Designing a minibinder against a DUF2384 domain-containing protein

The binder covered a mostly helical surface on a DUF2384 domain-containing protein from Gammaproteobacteria. This surface ran from the target's N-terminal tail, across helices bearing both nonpolar and charged side chains, to a short loop and the helix just beyond it.

Target sequence: MDAMSPQDRGHLATLIVTLLGNWGLSLNDQVRLLGMPAGTRARSMRRHFEGEPLPDDPGVNERIEHLVGIADALRTSYPQNPQMGPIWMNRANRHLNGRTPVAVMVEDDLQGILAVRKELDCAFGWSVDEARQDADAR

Starting binder, 67 residues: SMTVKDVFKIYDKYKEEFKDNGKSPEEFDKAAEKAVEEAEKKGGLSEDLRRLLYRLLTLLYYILFAN

In silico complex, binder last:
């Protein structure tokens, strides 16, 4: 895949920040959830909403990939019901020990993001289990 | 073969088509599936570009319909 231009990366940044806002995340929680560099201030998220690219950092990129995967799993799990996405993200979940998915992702960092994705996405859960089994068999 | 710029052109087309015109989430999902199929038929759609297109359309879906 050829590289994204700064303009294209900025368009993607706007979409990501909008998604997180729709899930009810504060600017502080967005910084934390994205694994933004140390010292990133909450108000900098406004520039990203306006089209400043997110950092081209492996940790940030990995979190973005999983967050979009969660959004896709919500779309396929609740077809034709886009309002269910924000509702589900803020509803206490028995399989997450009574925590909301948003709280899990913010508080448990990358492992929280992976846990939420696994809860929504059986295909993702199976691929993670297969990778673990292959590593164990070595 | 297809480029990142081509993928963003597809995204922009659907963004314009679906903003402010009263279409449903179901209409969007059908259009998005068609967009991916048409891009695949044209050829040159790598797995990475297909994944990017899916990401953009998934994000657009929520921005249009979950607010």
């Amino acid at each position: 895949m050829d590289a994204m231009s700064p303009q294209d990366r900025g368009h993607l940044a706007t979409l990501i920040v909008t998604l997180l806002g729709n899930w009810g995340l504060s600017l502080n929680d967005q910084v934390r959830l994205l694994g933004m560099p140390a010292g990133t201030r909450a108000r900098s998220m406004r520039r990203h909403f306006e089209g400043e690219p997110l950092p081209d950092d492996p940790g940030v990129n990995e979190r973005i990939e999983h967050l979009v995967g969660i959004a896709d799993a919500l779309r396929t799990s609740y077809p034709q019901n886009p309002q269910m996405g924000p509702i589900w993200m803020n509803r206490a979940n028995r399989h997450l020990n009574g925590r909301t998915p948003v709280a899990v992702m913010v508080e448990d960092d990358l492992q929280g993001i992976l846990a939420v994705r696994k809860e929504l996405d059986c295909a993702f859960g199976w691929s993670v289990d297969e990778a673990r089994q292959d590593a164990d068999a070595r | 073969s297809m480029t990142v710029k081509d993928v963003f052109k597809i995204y922009d087309k659907y963004k314009e088509e679906f903003k402010d015109n009263g279409k449903s989430p179901e209409e969007f999902d059908k259009a998005a599936e068609k967009a991916v199929e048409e891009a695949e038929k044209k050829g040159g759609l790598s797995e990475d570009l297909r994944r990017l297109l899916y990401r953009l359309l998934t994000l657009l879906y929520y921005i249009l319909f979950a607010n």

The binder's third helix made most of the contacts, laying L59 and Y62 against target L19 and its surroundings. Its first helix met target M1, M4 and D8, among others, and its second reached target R75 and P82. All structures and binding effects described here were computed, not measured.

1. The candidate V4P/K23G/T58I/Y62W was superior to the starting design by the score and became the parent, the design on which further edits were made. In helix 3, W62 kept the tyrosine's contacts, added target L74 and G85, and hydrogen-bonded to the backbone of target A71 instead of R75. I58 gave up a hydrogen bond to target D72 but reached V68. P4 stayed on the target's tail without the backbone hydrogen bond to D2, and loop position 23 remained outside the interface. Broader nonpolar packing may explain the gain, although no edit was isolated.

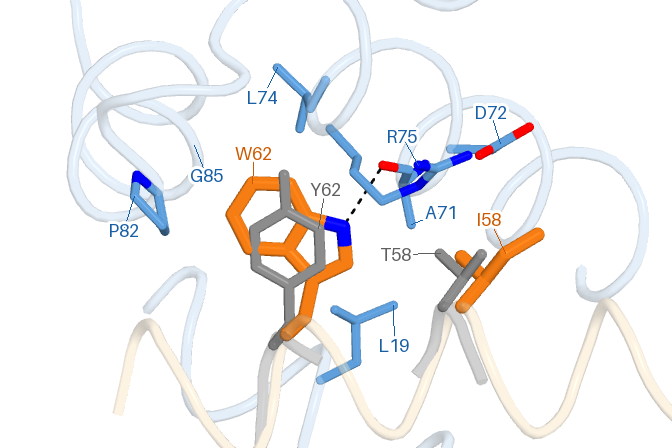
Y62W and T58I are shown near target L19, A71, D72, L74 and R75, with old side chains gray, new ones orange and target residues blue. These views use one predicted model apiece and draw its polar contacts as dashes; the text follows the consensus of the predictions, so the two can differ.

2. R55S, in helix 3, was predicted to be tolerated, with no clear change, and the parent was kept. The arginine had rested against target L12 and V68, whereas serine only grazed V68. That packing apparently contributed little on balance.

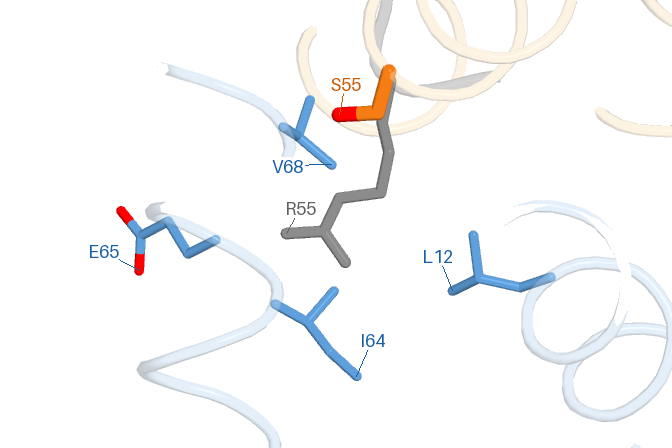
R55S is shown with target L12, I64, E65 and V68.

3. The predicted effect of Y61K, also in helix 3, was strongly negative. The tyrosine had lain against target R75 and P82, but the binder now adopted another pose, with the lysine at target M4. Losing a flat ring and bringing a positive charge near an arginine probably disfavored the original arrangement.

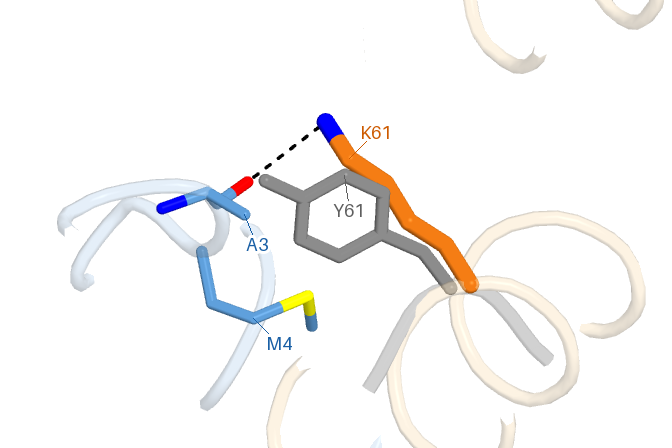
Y61K is shown near target A3 and M4, with the old binder laid onto the new pose.

4. F8Y/P25K/L49I/N67S was far inferior by the score. In the parent, F8 met target M4, D8 and H11, P25 met target P82, and L49 met target M1, while N67 just brushed target N22. The candidate could not be placed reliably, so there were no new contacts from which to assign blame.

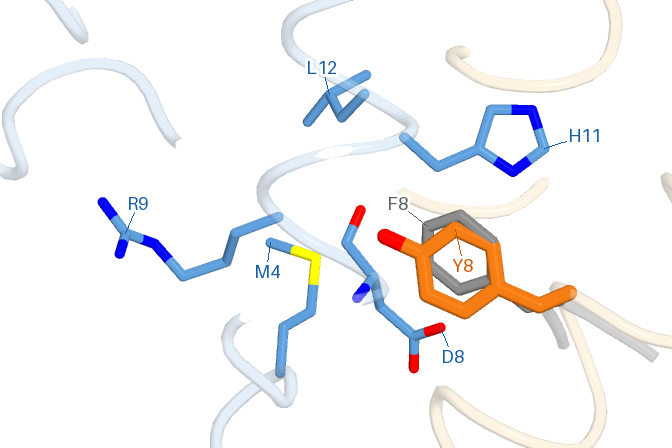
F8Y is shown near target M4, D8 and H11, with the variant laid onto the parent's pose.

5. With L49E alone, the binder was predicted to bind much more weakly. This helix 3 leucine had covered target M1, and glutamate found no lasting partner. Binder P4 also lost target D2 and M4, and a new hydrogen bond from binder Y54 to target D72 did not compensate. A charge seems ill suited to holding the target's nonpolar methionine.

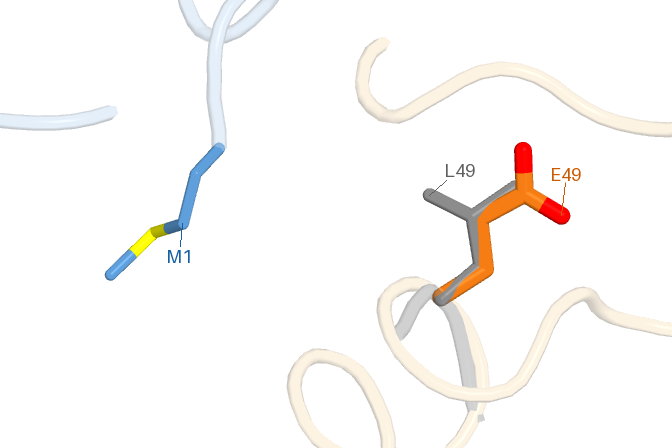
L49E is shown with target M1.

6. D29R, in helix 2, was expected to hurt badly. The aspartate had formed a salt bridge with target R75, and after the edit no dependable pose emerged. Reversing the charge presumably turned attraction into repulsion.

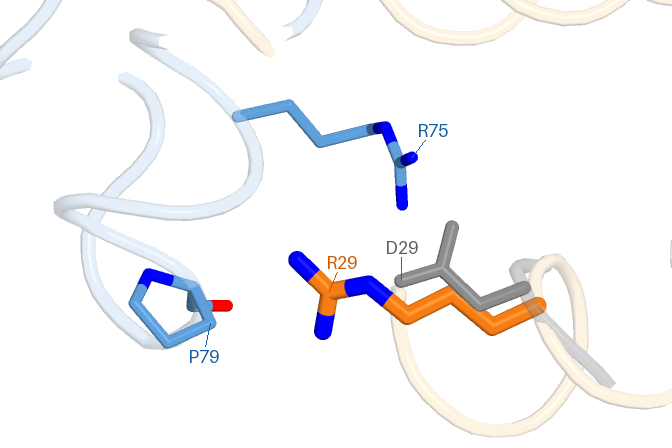
D29R is shown near target R75 and P79, with the variant laid onto the parent's pose.

7. Y11F/D12R/L56A/Y61W was predicted to be highly damaging. Binder position 11 moved from target H11 to L15, positions 12 and 56 remained marginal, and W61 kept target R75 and P82. Farther away, binder P4 lost target M1 and D2, and binder F8 lost target M4. A looser hold on the tail may have mattered, but the contacts did not reveal which edit caused it.

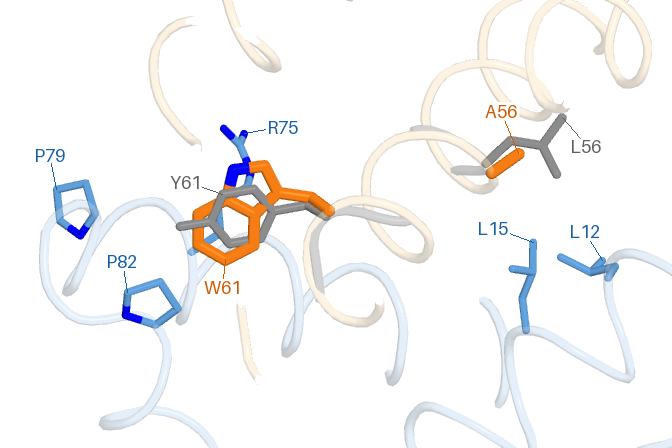
Y61W and L56A are shown with target L12, L15, R75 and P82.

8. By the score, D48E/I58A/Y61W was greatly inferior to the parent. Along helix 3, E48 still met target M1 and W61 added target P79, but A58 lost target V68 and A71, retaining only D72. Binder A66 also left target P86. Lost packing at position 58 was a plausible cause, though Y61W was shared with the previous candidate and could have contributed.

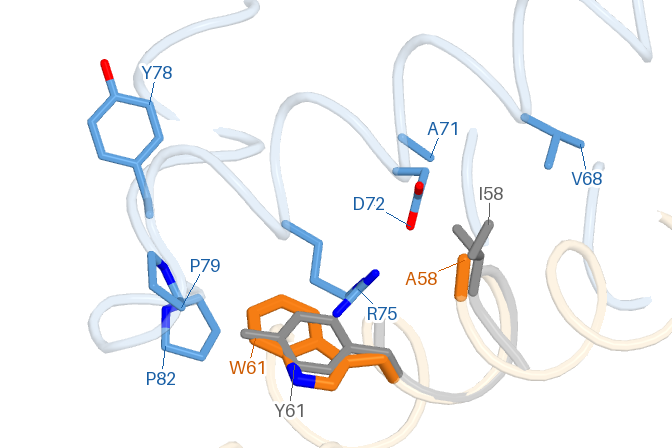
Y61W and I58A are shown with target V68, A71, D72, R75 and P79.

9. For L59Y, in the middle of helix 3, the predicted effect was sharply negative. Leucine had nestled against target L15 and L19. Tyrosine met target L19 and A71 and hydrogen-bonded to W23, but in a different binder pose. The larger, more polar side chain probably did not fit the leucine's site, and a new hydrogen bond was no guarantee of improvement.

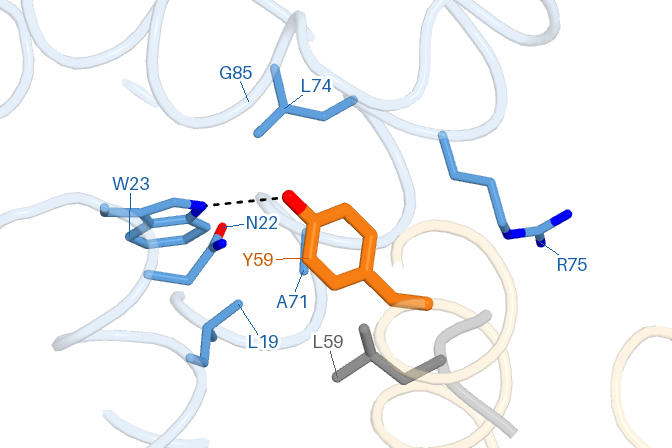
L59Y is shown near target L19, W23 and A71, with the old binder laid onto the new pose.

10. T3H, in the binder's N-terminal loop, was predicted to be neutral and was not carried forward. Histidine hydrogen-bonded to target D2, which threonine had scarcely reached, and binder N67 gained a hydrogen bond to target N22. Such peripheral bonds may offer little because they replace bonds to water.

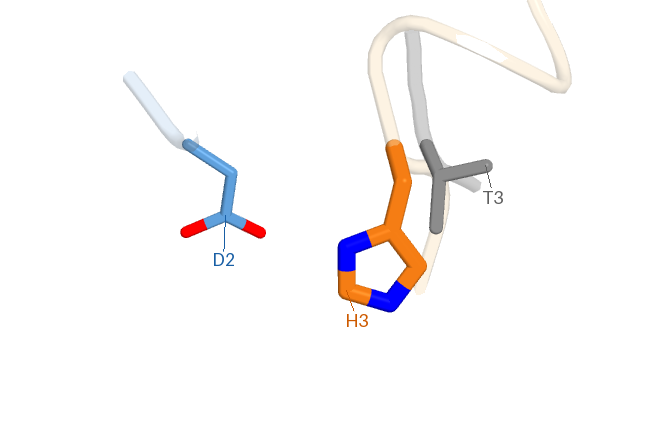
T3H is shown with target D2.

11. Y11F/I58L/L59Y/I63M was predicted to bind far more weakly. The pose changed again, with Y59 bonded to target W23. F11 lost target H11, L58 moved to target R75, and M63 left target L15 and T18 for a glancing contact with P82. Since L59Y alone had displaced the binder, it may have been sufficient here.

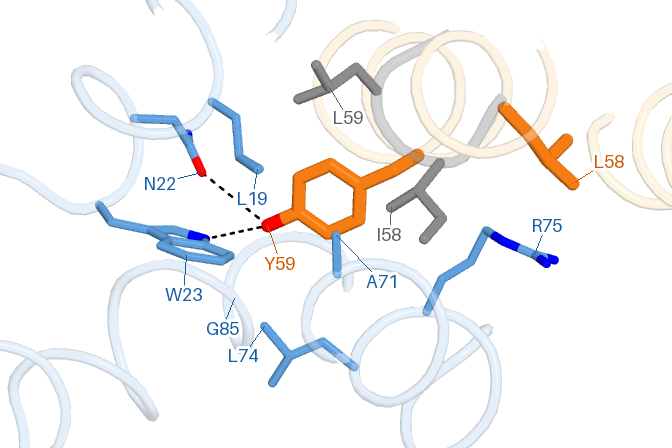
L59Y and I58L are shown near target L19, W23 and R75, with the old binder laid onto the new pose.

12. I63V, near the end of helix 3, was predicted to be advantageous, and this candidate became the parent. Valine, one carbon smaller, preserved the contacts with target L15 and T18, while binder Y11 gained a hydrogen bond to target H11. The shorter side chain may have let the helices settle together more comfortably.

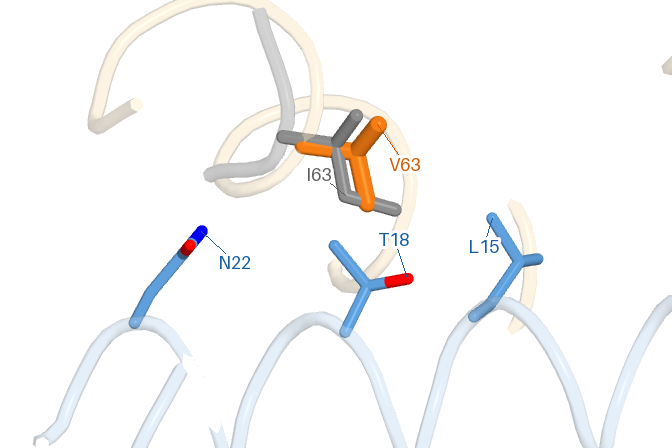
I63V is shown with target L15, T18 and N22.

13. K5N/F8H/E26S/A66L was expected to hurt severely. The parent had placed F8 against target M4, D8 and H11, E26 against target Q80, and A66 against target P86, with K5 only skimming target D8. No trustworthy pose was obtained. A more polar ring at position 8 was one possible cause among several.

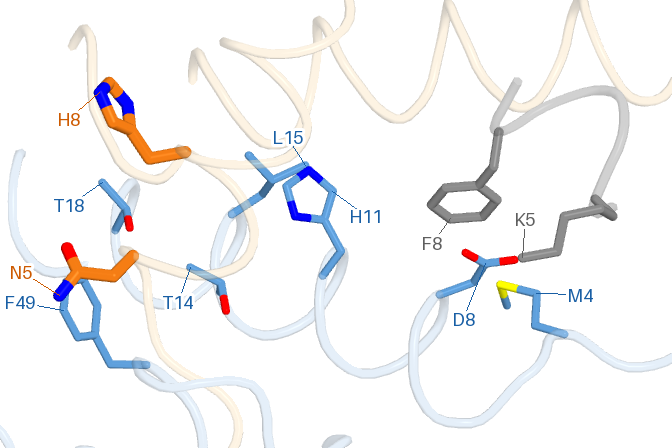
F8H and K5N are shown near target M4, D8 and H11, with the variant laid onto the parent's pose.

14. The candidate S46T/L49E/Y54E was predicted to be very damaging. Binder positions 46 and 54 had no stable partner before or after, while E49 again let go of target M1. Elsewhere the binder's P4, R55 and L59 lost target D2, L12 and L19, respectively. Its earlier effect alone made L49E the likeliest cause.

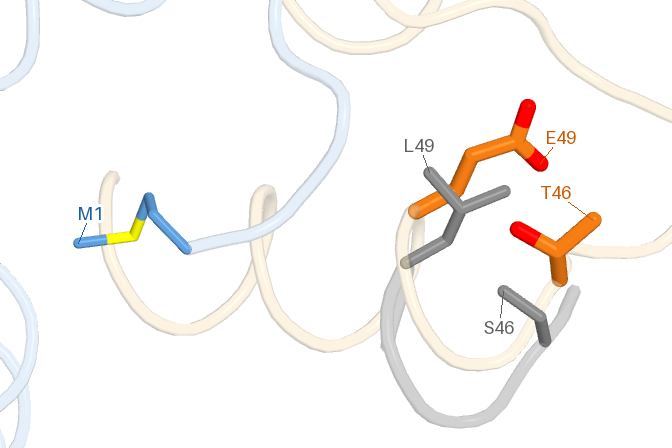
L49E and S46T are shown with target M1.

15. Y11F/L49T/L59F had a large negative predicted effect. F11 lacked the hydroxyl for bonding to target H11 and shifted to L15, and T49 lost target M1. F59 retained target L15, I16, L19 and V68 and added L12, while the neighboring binder I58 slid from target V68 toward R75. Either crowding at position 59 or release of the methionine could have outweighed the added contacts.

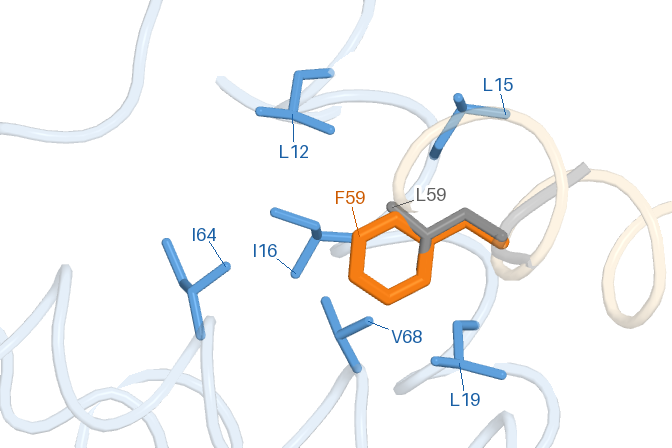
L59F is shown with target L12, L15, I16, L19 and V68.

16. With F8R/L59Y/F65Y/A66Q, binding was predicted to be much weaker. In an altered pose, R8 and Y65 no longer engaged the target, and position 66 moved from target P86 to P82. Y59 hydrogen-bonded to target W23, as in both earlier candidates carrying it, which suggested that it again drove the rearrangement.

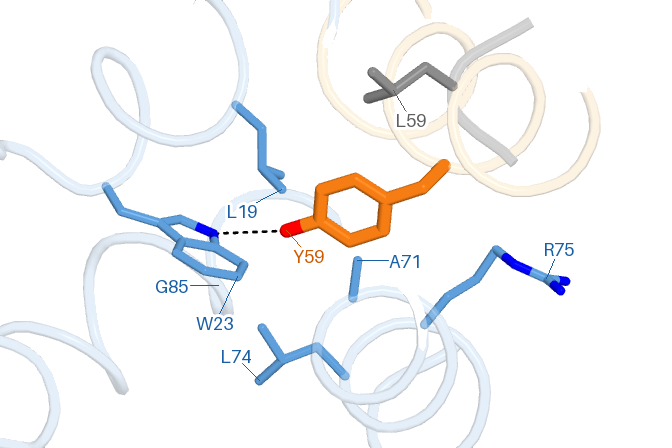
L59Y is shown near target L19, W23 and A71, with the old binder laid onto the new pose.

17. F8H/Y11P/E26D/Y61F was far inferior to the parent by the score. The replaced residues had engaged target M4, D8 and H11 from helix 1, Q80 from helix 2, and R75 and P82 from helix 3. The new complex was too uncertain to interpret. Proline may have disrupted the middle of helix 1, but its effect was not isolated.

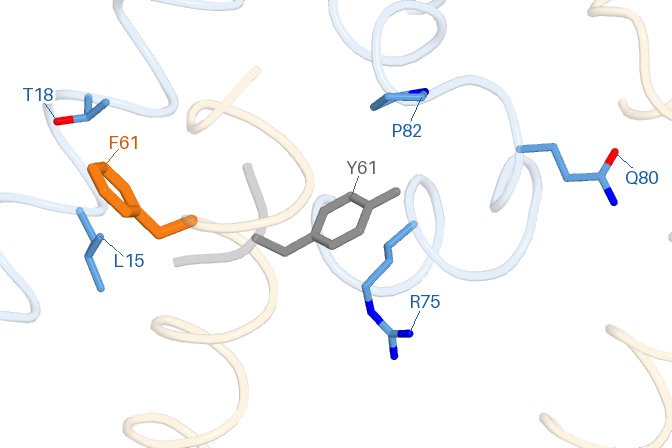
Y61F is shown with target R75, Q80 and P82.

18. K5S/Y11A/Y14L, all in helix 1, was expected to help, and the edits were kept. S5 stayed at the fringe of target D8, A11 gave up both packing and the hydrogen bond with target H11, and position 14 remained off the target. Binder F8, however, gained target L12. Removing bulk may have let helix 1 sit better, although the contacts explained the gain only partly.

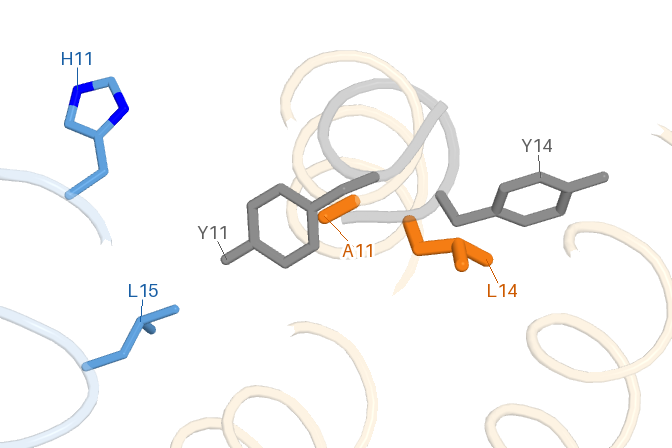
Y11A and Y14L are shown with target H11 and L15.

Candidate 18 was the best design overall and far superior to the start by the score. It carried V4P/K5S/Y11A/Y14L/K23G/T58I/Y62W/I63V.

Final binder: SMTPSDVFKIADKLKEEFKDNGGSPEEFDKAAEKAVEEAEKKGGLSEDLRRLLYRLLILLYWVLFAN

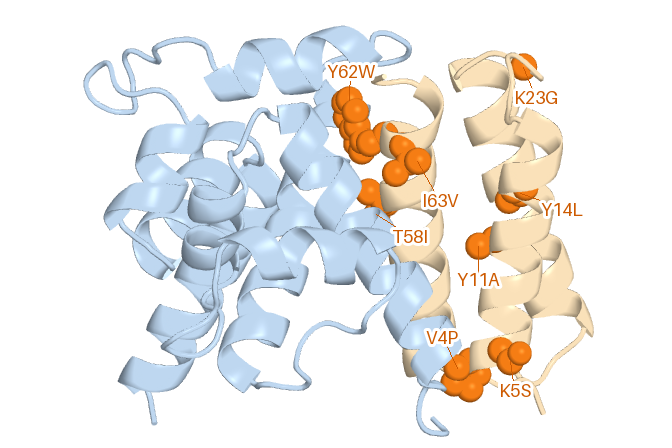
The final complex is shown with the target pale blue, the binder pale orange and side chains that differ from the start as orange spheres.

The predictions favored a closely fitted nonpolar face on the binder's third helix. They preferred leucine at 59 against target L15, I16, L19 and V68, and valine at 63 against target L15 and T18. Isoleucine at 58 and tryptophan at 62, which arrived together, covered the area around target A71. Beside this core, target R75 was best served by an acidic residue at binder position 29 and tyrosine at 61, while binder P25 and F65 lay against target P82. At the other end, leucine at 49 held target M1, with binder P4 and F8 also covering the tail.

The predictions argued against positive charge at binder positions 29 and 61, negative charge at 49, and tyrosine at 59. Replacing F8, shrinking I58 or placing other rings at 59 or 61 also looked unfavorable, though only in combined edits. The long side chain at 55 and the tyrosine at 11 appeared dispensable, and an extra peripheral hydrogen bond brought no clear gain. Overall, the predictions favored nonpolar side chains sized to their sites, a covered target M1 and a preserved salt bridge to target R75.